A single tyrosine stands among the acidic and greasy side chains of a largely helical site on Armadillo like helical domain containing 2, from Anolis. That protein is our target, and our binder is a nanobody.

Target sequence: VEMRIRWPFQLLHWNSQQSMMIMGNVFTILRSWYYTHIKETEEPPLKLIDPIFHHHKIKTYGNYLRNTEQPMEERARAALYIGLLAYTGGVRAAGLASEYIKDMTDILLMPETNGKESIDVLKGLCSVCYINYTNQDVAKDHHLAEVLIAYLDEDENSPDADPDIILVKFWVCYLMTVLCCNNVPFIKLLHEMGGQMLENKLETLCYLEWLGWPRNYAELMVSLLGYKKTNIQLDLGGKD

Starting nanobody: EVQLVESGGGLVQAGGSLRLSCVASGIRVSLAVLAWYRQPPGNERDWVATILASNIDYADSVKGRFTVSRDNAKNTLYLQMNSLEPEDTATYYCWDYLGTIWGQGTLVTVSS

Modelled complex:
Amino acid sequence: VEMRIRWPFQLLHWNSQQSMMIMGNVFTILRSWYYTHIKETEEPPLKLIDPIFHHHKIKTYGNYLRNTEQPMEERARAALYIGLLAYTGGVRAAGLASEYIKDMTDILLMPETNGKESIDVLKGLCSVCYINYTNQDVAKDHHLAEVLIAYLDEDENSPDADPDIILVKFWVCYLMTVLCCNNVPFIKLLHEMGGQMLENKLETLCYLEWLGWPRNYAELMVSLLGYKKTNIQLDLGGKD
Amino acid sequence: EVQLVESGGGLVQAGGSLRLSCVASGIRVSLAVLAWYRQPPGNERDWVATILASNIDYADSVKGRFTVSRDNAKNTLYLQMNSLEPEDTATYYCWDYLGTIWGQGTLVTVSS
Repeated sequence: VEMRIRWPFQLLHWNSQQSMMIMGNVFTILRSWYYTHIKETEEPPLKLIDPIFHHHKIKTYGNYLRNTEQPMEERARAALYIGLLAYTGGVRAAGLASEYIKDMTDILLMPETNGKESIDVLKGLCSVCYINYTNQDVAKDHHLAEVLIAYLDEDENSPDADPDIILVKFWVCYLMTVLCCNNVPFIKLLHEMGGQMLENKLETLCYLEWLGWPRNYAELMVSLLGYKKTNIQLDLGGKD
Repeated sequence: EVQLVESGGGLVQAGGSLRLSCVASGIRVSLAVLAWYRQPPGNERDWVATILASNIDYADSVKGRFTVSRDNAKNTLYLQMNSLEPEDTATYYCWDYLGTIWGQGTLVTVSS
């Protein structure tokens, strides 16, 4: 069966303000977490220079991320910290964090990674890729799309299912939204690789309660991938 | 470290059936993009099938005769081969697309 993506859905371009309105509420929570847990541990700036370039911290957490002797909980937490440092540190910090996208993707594939740890890594990937086409392209090249598709296909009704599996899938949908924002190649890749299975899984998630989330990101993904006629009201008006 | 170990090869008569196994370690089979390839004697490796999540694609030459499946509890990928013909004689390899890792292969010989 051949699937078609209609150009109007692929050309649904969000300007920076629209992207912030749709996805920014989740990043408000992540930003608050940064100020609570990371900002207070930053080195004091030099009086003559006050750069927001998290170079040494990103490299330090990169070493933790890559250290296979560290507990997976700490490796996954390092992924989250790298992401938040990239998100708050500007273009250069995001560029440095790009190096670790492969490592973060690999952790998602490891047998020892549980749902809570997956969520930390997914949050890190959201933060590294948010409004960053270059990092979204790096994630595509390292096959993050395929990994996310497989995560959505995991059977939540299995007696062996991770207790956090639904929340993991919610974060997967959110990360897919981040990766697809103004990124037609990523939209096409997900559509082609996911096929009917992805449509079915997203539809199932659409009917769940997204308690604590600002919107149903599975529903948003169904619209972006062209699986249903657009009937989602996006708050993208030109009003202040 | 990702490792893939194939088994289940052997000698079988034309028209017979055989099931190959690929046991994975270092990755979850359910999350990986895995494939079966085969290398007939003196020839290049040919693609047989690819699995991503529940999506399975087959080469035209094996559609309807070969079936891919997984056992997630054993972290194992299977290739069920039915209606075997002498042309199916090959060393069969498991391939991890994301990590670019080959297994060592298992030989299947189909006699007339």

Numbering runs sequentially along each chain, without an antibody scheme. Every structure and outcome here comes from comparing computed models, and nothing is measured. Substitutions are always in the binder, and each design builds on the current lead, initially the starting nanobody.

## Design 1

Problem: Arg28 in CDR1 makes a backbone-to-backbone hydrogen bond with target Leu109 and rests against Met110 and Pro111. Does R28M enhance predicted binding?

Solution: No, it greatly diminishes it, and no reliable pose emerges. Methionine could make the same backbone bond, so arginine's reach or positive charge probably matters.

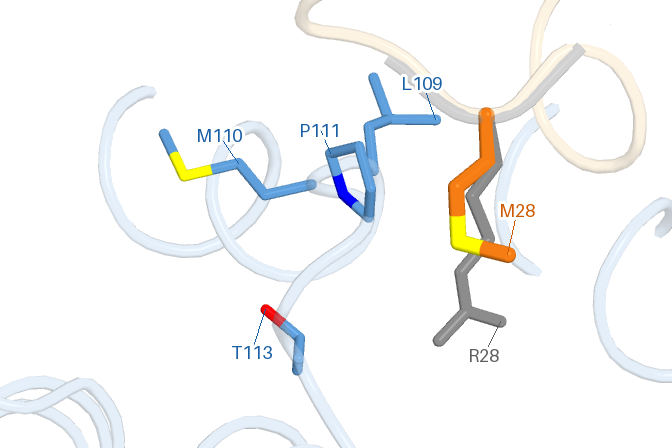
R28M overlaid on the earlier pose near target Leu109, Met110 and Pro111, with the old side chain gray, the new orange and target residues blue. Throughout, dashed lines are the polar contacts of just the one model drawn; only those that persist from model to model count as bonds in the text.

## Design 2

Problem: Leu52 in CDR2 lies against target Glu146 and Met193. Is L52I a predicted upgrade?

Solution: No, a steep downgrade, with no trustworthy placement. Isoleucine is equally greasy but branches nearer the backbone, which suggests that shape matters here.

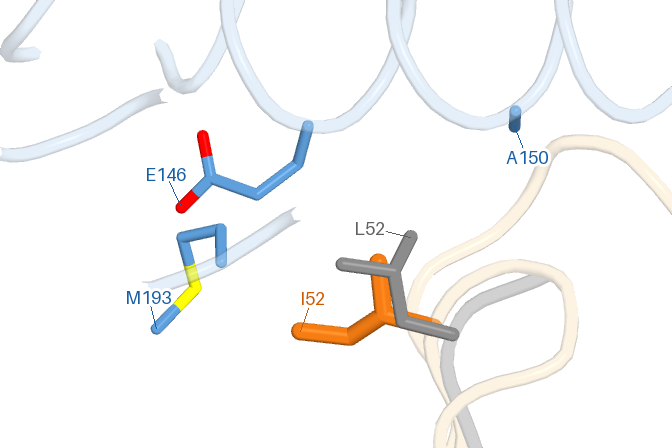
L52I beside target Glu146, Ala150 and Met193.

## Design 3

Problem: Val33 in CDR1 contacts target Glu146. Asn55 in CDR2 hydrogen-bonds to the target backbone at Met193 and Gly194 and touches Met197. Leu98 in CDR3 meets target Leu109 and His143. Should V33T, N55Q and L98V together be considered a predicted downgrade?

Solution: No, an upgrade, and this becomes the current lead. Thr33 only grazes Glu146, Gln55 keeps the Met193 bond and Met197 contact, and Val98 keeps both partners. Binder Leu31 and Tyr97 loosen from target Leu109 and His143, respectively. These contacts do not explain the gain, and no single substitution can claim it.

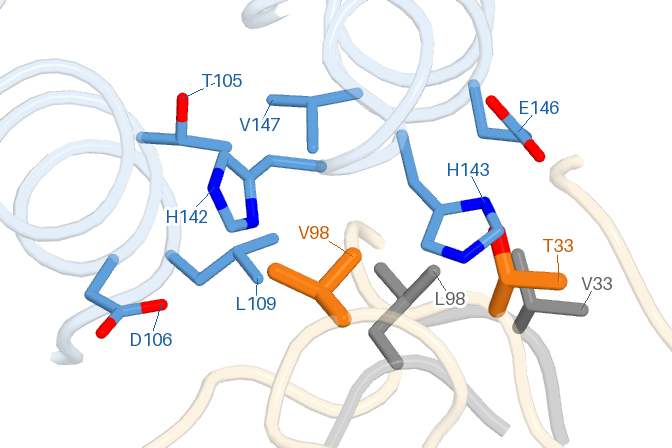
L98V and V33T near target Leu109, His143 and Glu146.

## Design 4

Problem: Arg28 holds target Leu109 and Pro111, Leu31 in CDR1 nestles against target Ala150, Tyr151 and Glu154, and Gly99 in CDR3 has no lasting partner. Do R28I, L31F and G99E strengthen predicted binding?

Solution: No, they weaken it sharply, leaving the pose uncertain. Losing Arg28 could suffice, as design 1 suggests, so the other two cannot be judged.

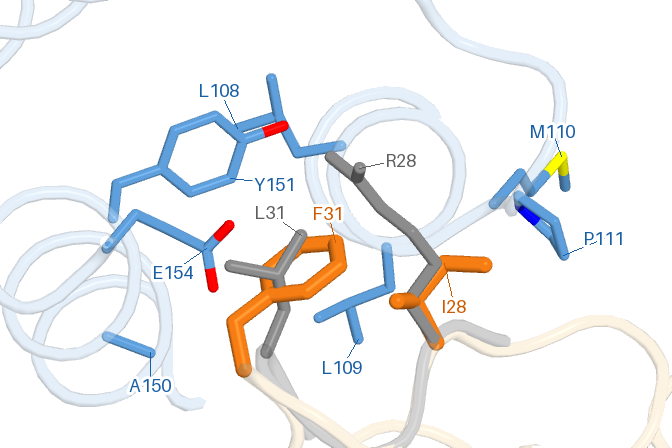
L31F and R28I overlaid on the earlier pose near target Leu109, Pro111 and Tyr151.

## Design 5

Problem: Leu52 still leans on target Glu146 and Met193. Is L52Q an upgrade in the model?

Solution: No, a downgrade. Gln52 hydrogen-bonds to the Glu146 backbone but gives up leucine's packing, and binder Gln55 loses Met193 and Met197. Binder Leu31 and Tyr97 regain their earlier contacts, yet a polar amide seems a poor substitute for well-fitted nonpolar surface.

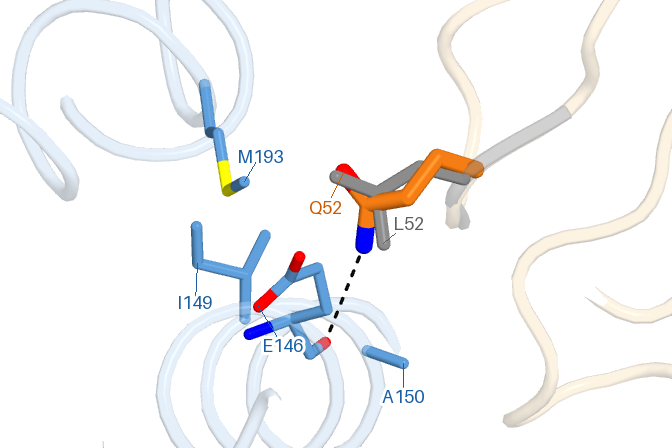
L52Q among target Glu146, Ile149 and Met193.

## Design 6

Problem: Ser30 in CDR1 hydrogen-bonds to target Glu154, Leu52 covers Glu146 and Met193, and Ser54 in CDR2 bonds to target Asp153 through both backbone and side chain. Do S30P, L52Q and S54F amount to a predicted downgrade?

Solution: Yes, a large one, without a dependable pose. L52Q already hurts alone, and removing two hydroxyls that suit the target's carboxylates plausibly compounds the damage.

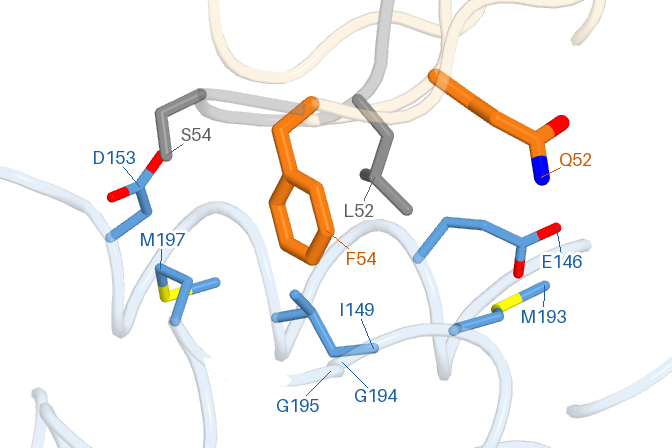
L52Q and S54F near target Glu146, Asp153 and Met193.

## Design 7

Problem: Val98 sits against target Leu109 and His143. Is modelled binding enhanced by V98H?

Solution: Yes, enhanced, and we carry it forward. His98 keeps Leu109 but releases His143. Its flat ring may fit the leucine better, though the contacts alone do not account for the improvement.

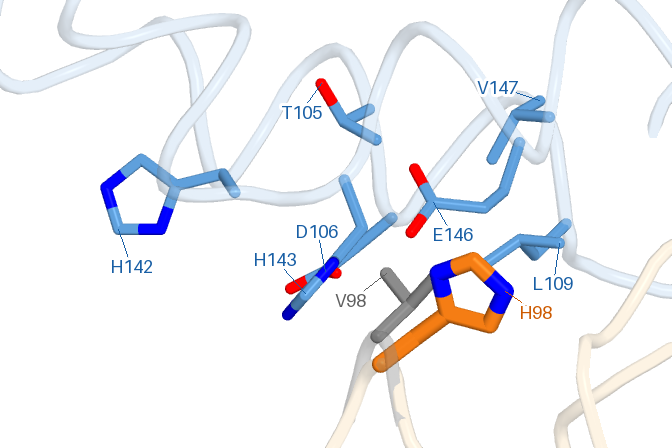
V98H near target Leu109 and His143.

## Design 8

Problem: Ile27 in CDR1 just brushes target Leu109 and Pro111. Is I27D a predicted upgrade?

Solution: No, a severe downgrade, and the model cannot settle on a pose. A charge may be costly beside these nonpolar residues, or isoleucine may support the loop carrying binder Arg28.

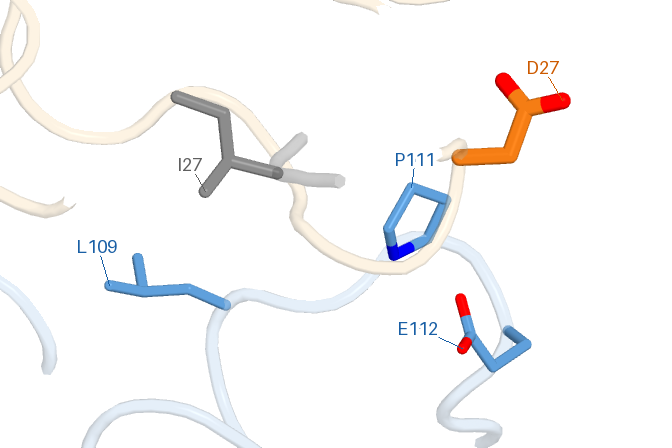
I27D overlaid on the earlier pose near target Leu109, Pro111 and Glu112.

## Design 9

Problem: Ile27 skims target Leu109 and Pro111, Leu31 meets Ala150, Tyr151 and Glu154, and Ser54 bonds twice to Asp153. Should we count I27L, L31R and S54D as a predicted downgrade?

Solution: Yes, a downgrade. Leu27 remains peripheral. Arg31 hydrogen-bonds to target Tyr151 and the backbones of Leu108 and Thr113, and forms a salt bridge with Glu154. However, binder Arg28 loses the salt bridge it has with Glu154 in the current lead, and Ser30 loses its bond there. Asp54 keeps the backbone bond but puts negative charge beside Asp153. Repulsion and competition for Glu154 may both contribute.

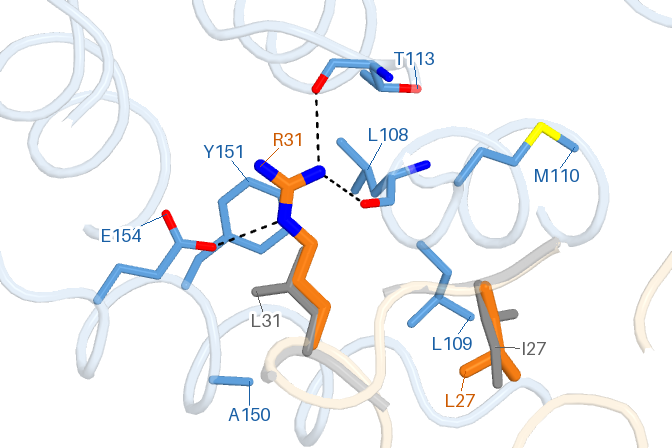
L31R and I27L near target Leu108, Thr113, Tyr151 and Glu154.

## Design 10

Problem: Ala53 in CDR2 fits against target Ala150 and Asp153. Does A53M enhance expected binding?

Solution: No, it diminishes it greatly. Met53 adds contacts with target Ile149 and Met197, but binder Gln55 loses its bond to Met193. The extra bulk probably displaces the loop.

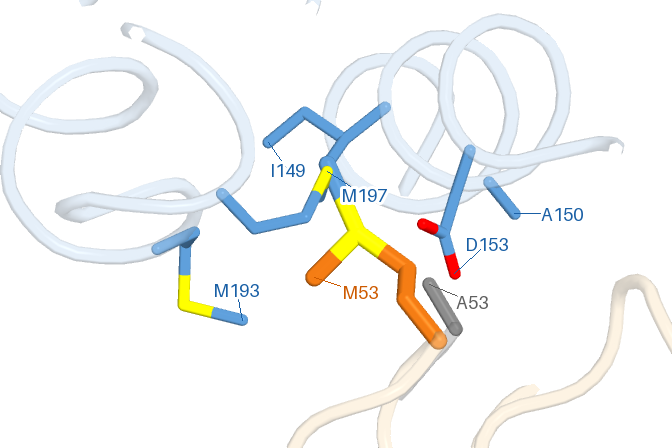
A53M among target Ile149, Ala150, Asp153 and Met197.

## Design 11

Problem: Leu31 rests on target Ala150, Tyr151 and Glu154. Is L31G a computed upgrade?

Solution: No, a major downgrade. Gly31 makes only glancing contact with target Leu109, Val147 and Ala150. Binder Arg28 gains a bond to the Leu108 backbone but leaves Met110 and Pro111. Removing the side chain likely opens a gap and loosens CDR1.

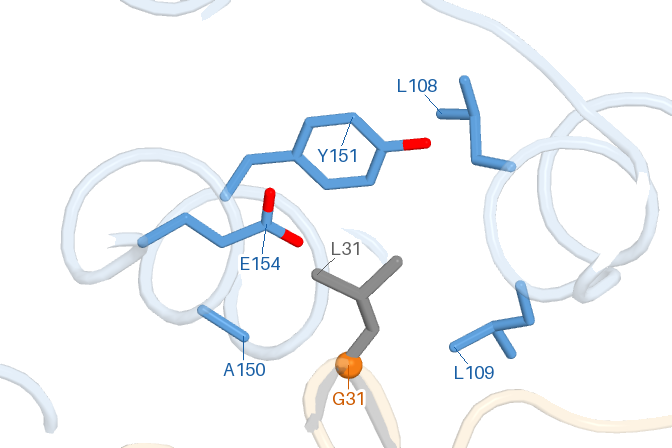
L31G near target Leu109, Ala150, Tyr151 and Glu154.

## Design 12

Problem: Tyr97 in CDR3 hardly reaches target His143. Should Y97L be considered a predicted downgrade?

Solution: No, an upgrade, and it becomes the current lead. Leu97 settles against both His143 and Glu146, suggesting that a compact nonpolar side chain fits where the larger ring sits poorly.

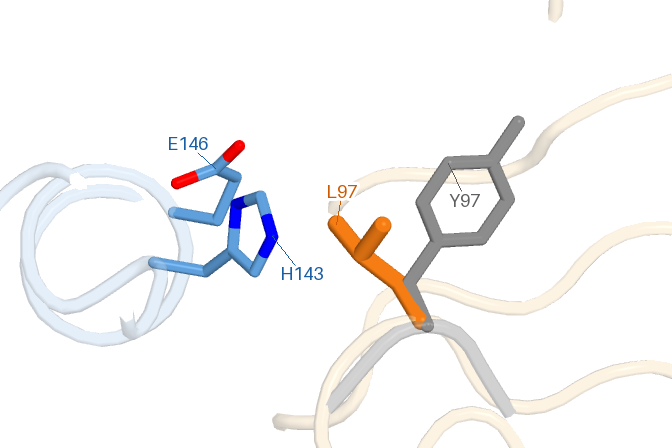
Y97L beside target His143 and Glu146.

## Design 13

Problem: Arg28 engages target Leu109, Met110, Pro111 and Glu154, Leu31 adjoins Ala150, Tyr151 and Glu154, and Ile56 in CDR2 makes no consistent contact. Do R28P, L31I and I56T improve predicted binding?

Solution: No, it falls sharply, with no convincing pose. Proline lacks both arginine's charge and a backbone NH, making it a likely culprit, though it is not tested alone.

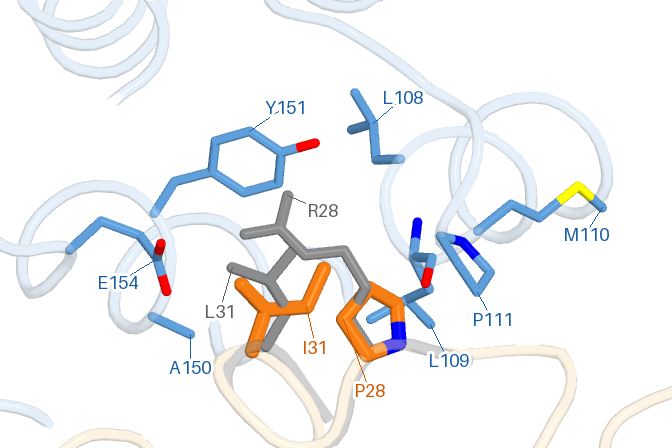
L31I and R28P overlaid on the earlier pose near target Leu109, Tyr151 and Glu154.

## Design 14

Problem: Leu52 now contacts target Glu146, Ile149 and Met193, Ser54 bonds to Asp153, and His98 touches Leu109. Are L52N, S54K and H98F a predicted upgrade?

Solution: No, a large downgrade, and the placement is unreliable. Lysine might seem to suit Asp153, but any benefit could be masked by losing leucine's packing and serine's hydroxyl. We cannot separate the three effects.

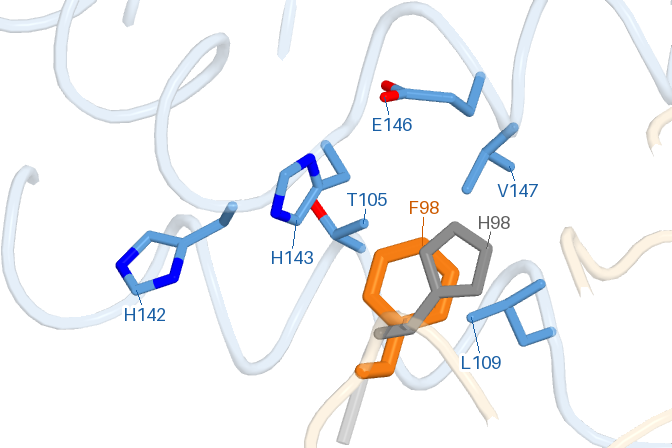
H98F overlaid on the earlier pose near target Leu109 and His143.

## Design 15

Problem: Arg28 spans target Leu109, Met110, Pro111 and Glu154, Ala32 in CDR1 grazes Leu109, and Leu52 covers Glu146, Ile149 and Met193. Do R28K, A32V and L52W make a predicted downgrade?

Solution: Yes, a substantial one. Lys28 keeps Leu109 and Pro111 but loses Met110 and the salt bridge. Val32 presses on Leu109. Trp52 adds Met197 and a bond to the Glu146 backbone, while binder Gln55 loses its Met193 bond. Lysine's shorter reach and tryptophan's bulk are both plausible causes.

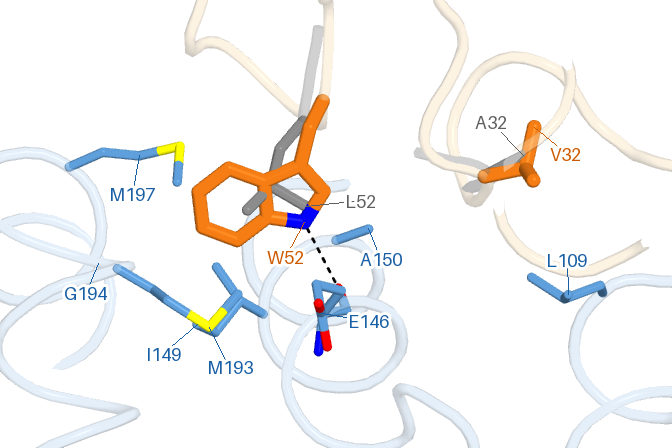
L52W and A32V near target Leu109, Glu146, Met193 and Met197.

## What the target wants

Design 12 is the best overall, carrying V33T, N55Q, Y97L and histidine at position 98. Its modelled interface is confident, and its predicted binding is far better than the start's.

Final nanobody: EVQLVESGGGLVQAGGSLRLSCVASGIRVSLATLAWYRQPPGNERDWVATILASQIDYADSVKGRFTVSRDNAKNTLYLQMNSLEPEDTATYYCWDLHGTIWGQGTLVTVSS

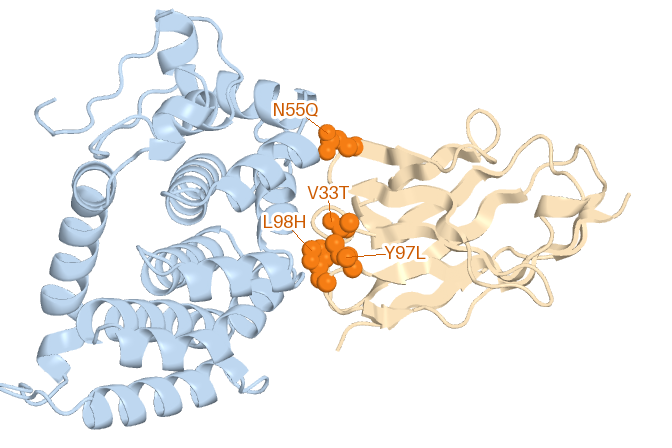
The final complex, with the target pale blue, the binder pale orange and side chains that differ from the start as orange spheres.

In CDR1, the predictions favor Arg28, linking the target's Leu109 to Pro111 stretch with Glu154, and Leu31 against target Ala150 and Tyr151. In CDR2, they favor Leu52 on target Ile149 and Met193, a small Ala53, and an undisturbed bond from Gln55 to the Met193 backbone. Ser30 and Ser54 offer hydroxyls to target Glu154 and Asp153, although neither is tested alone. In CDR3, the models prefer Leu97 on target His143 and Glu146, and His98 on target Leu109.

The predictions argue against an acid at binder position 27, replacing Arg28, emptying position 31, a polar or differently branched residue at 52, and bulk at 53. Extra contacts deserve caution whenever they cost those already holding the loops in place.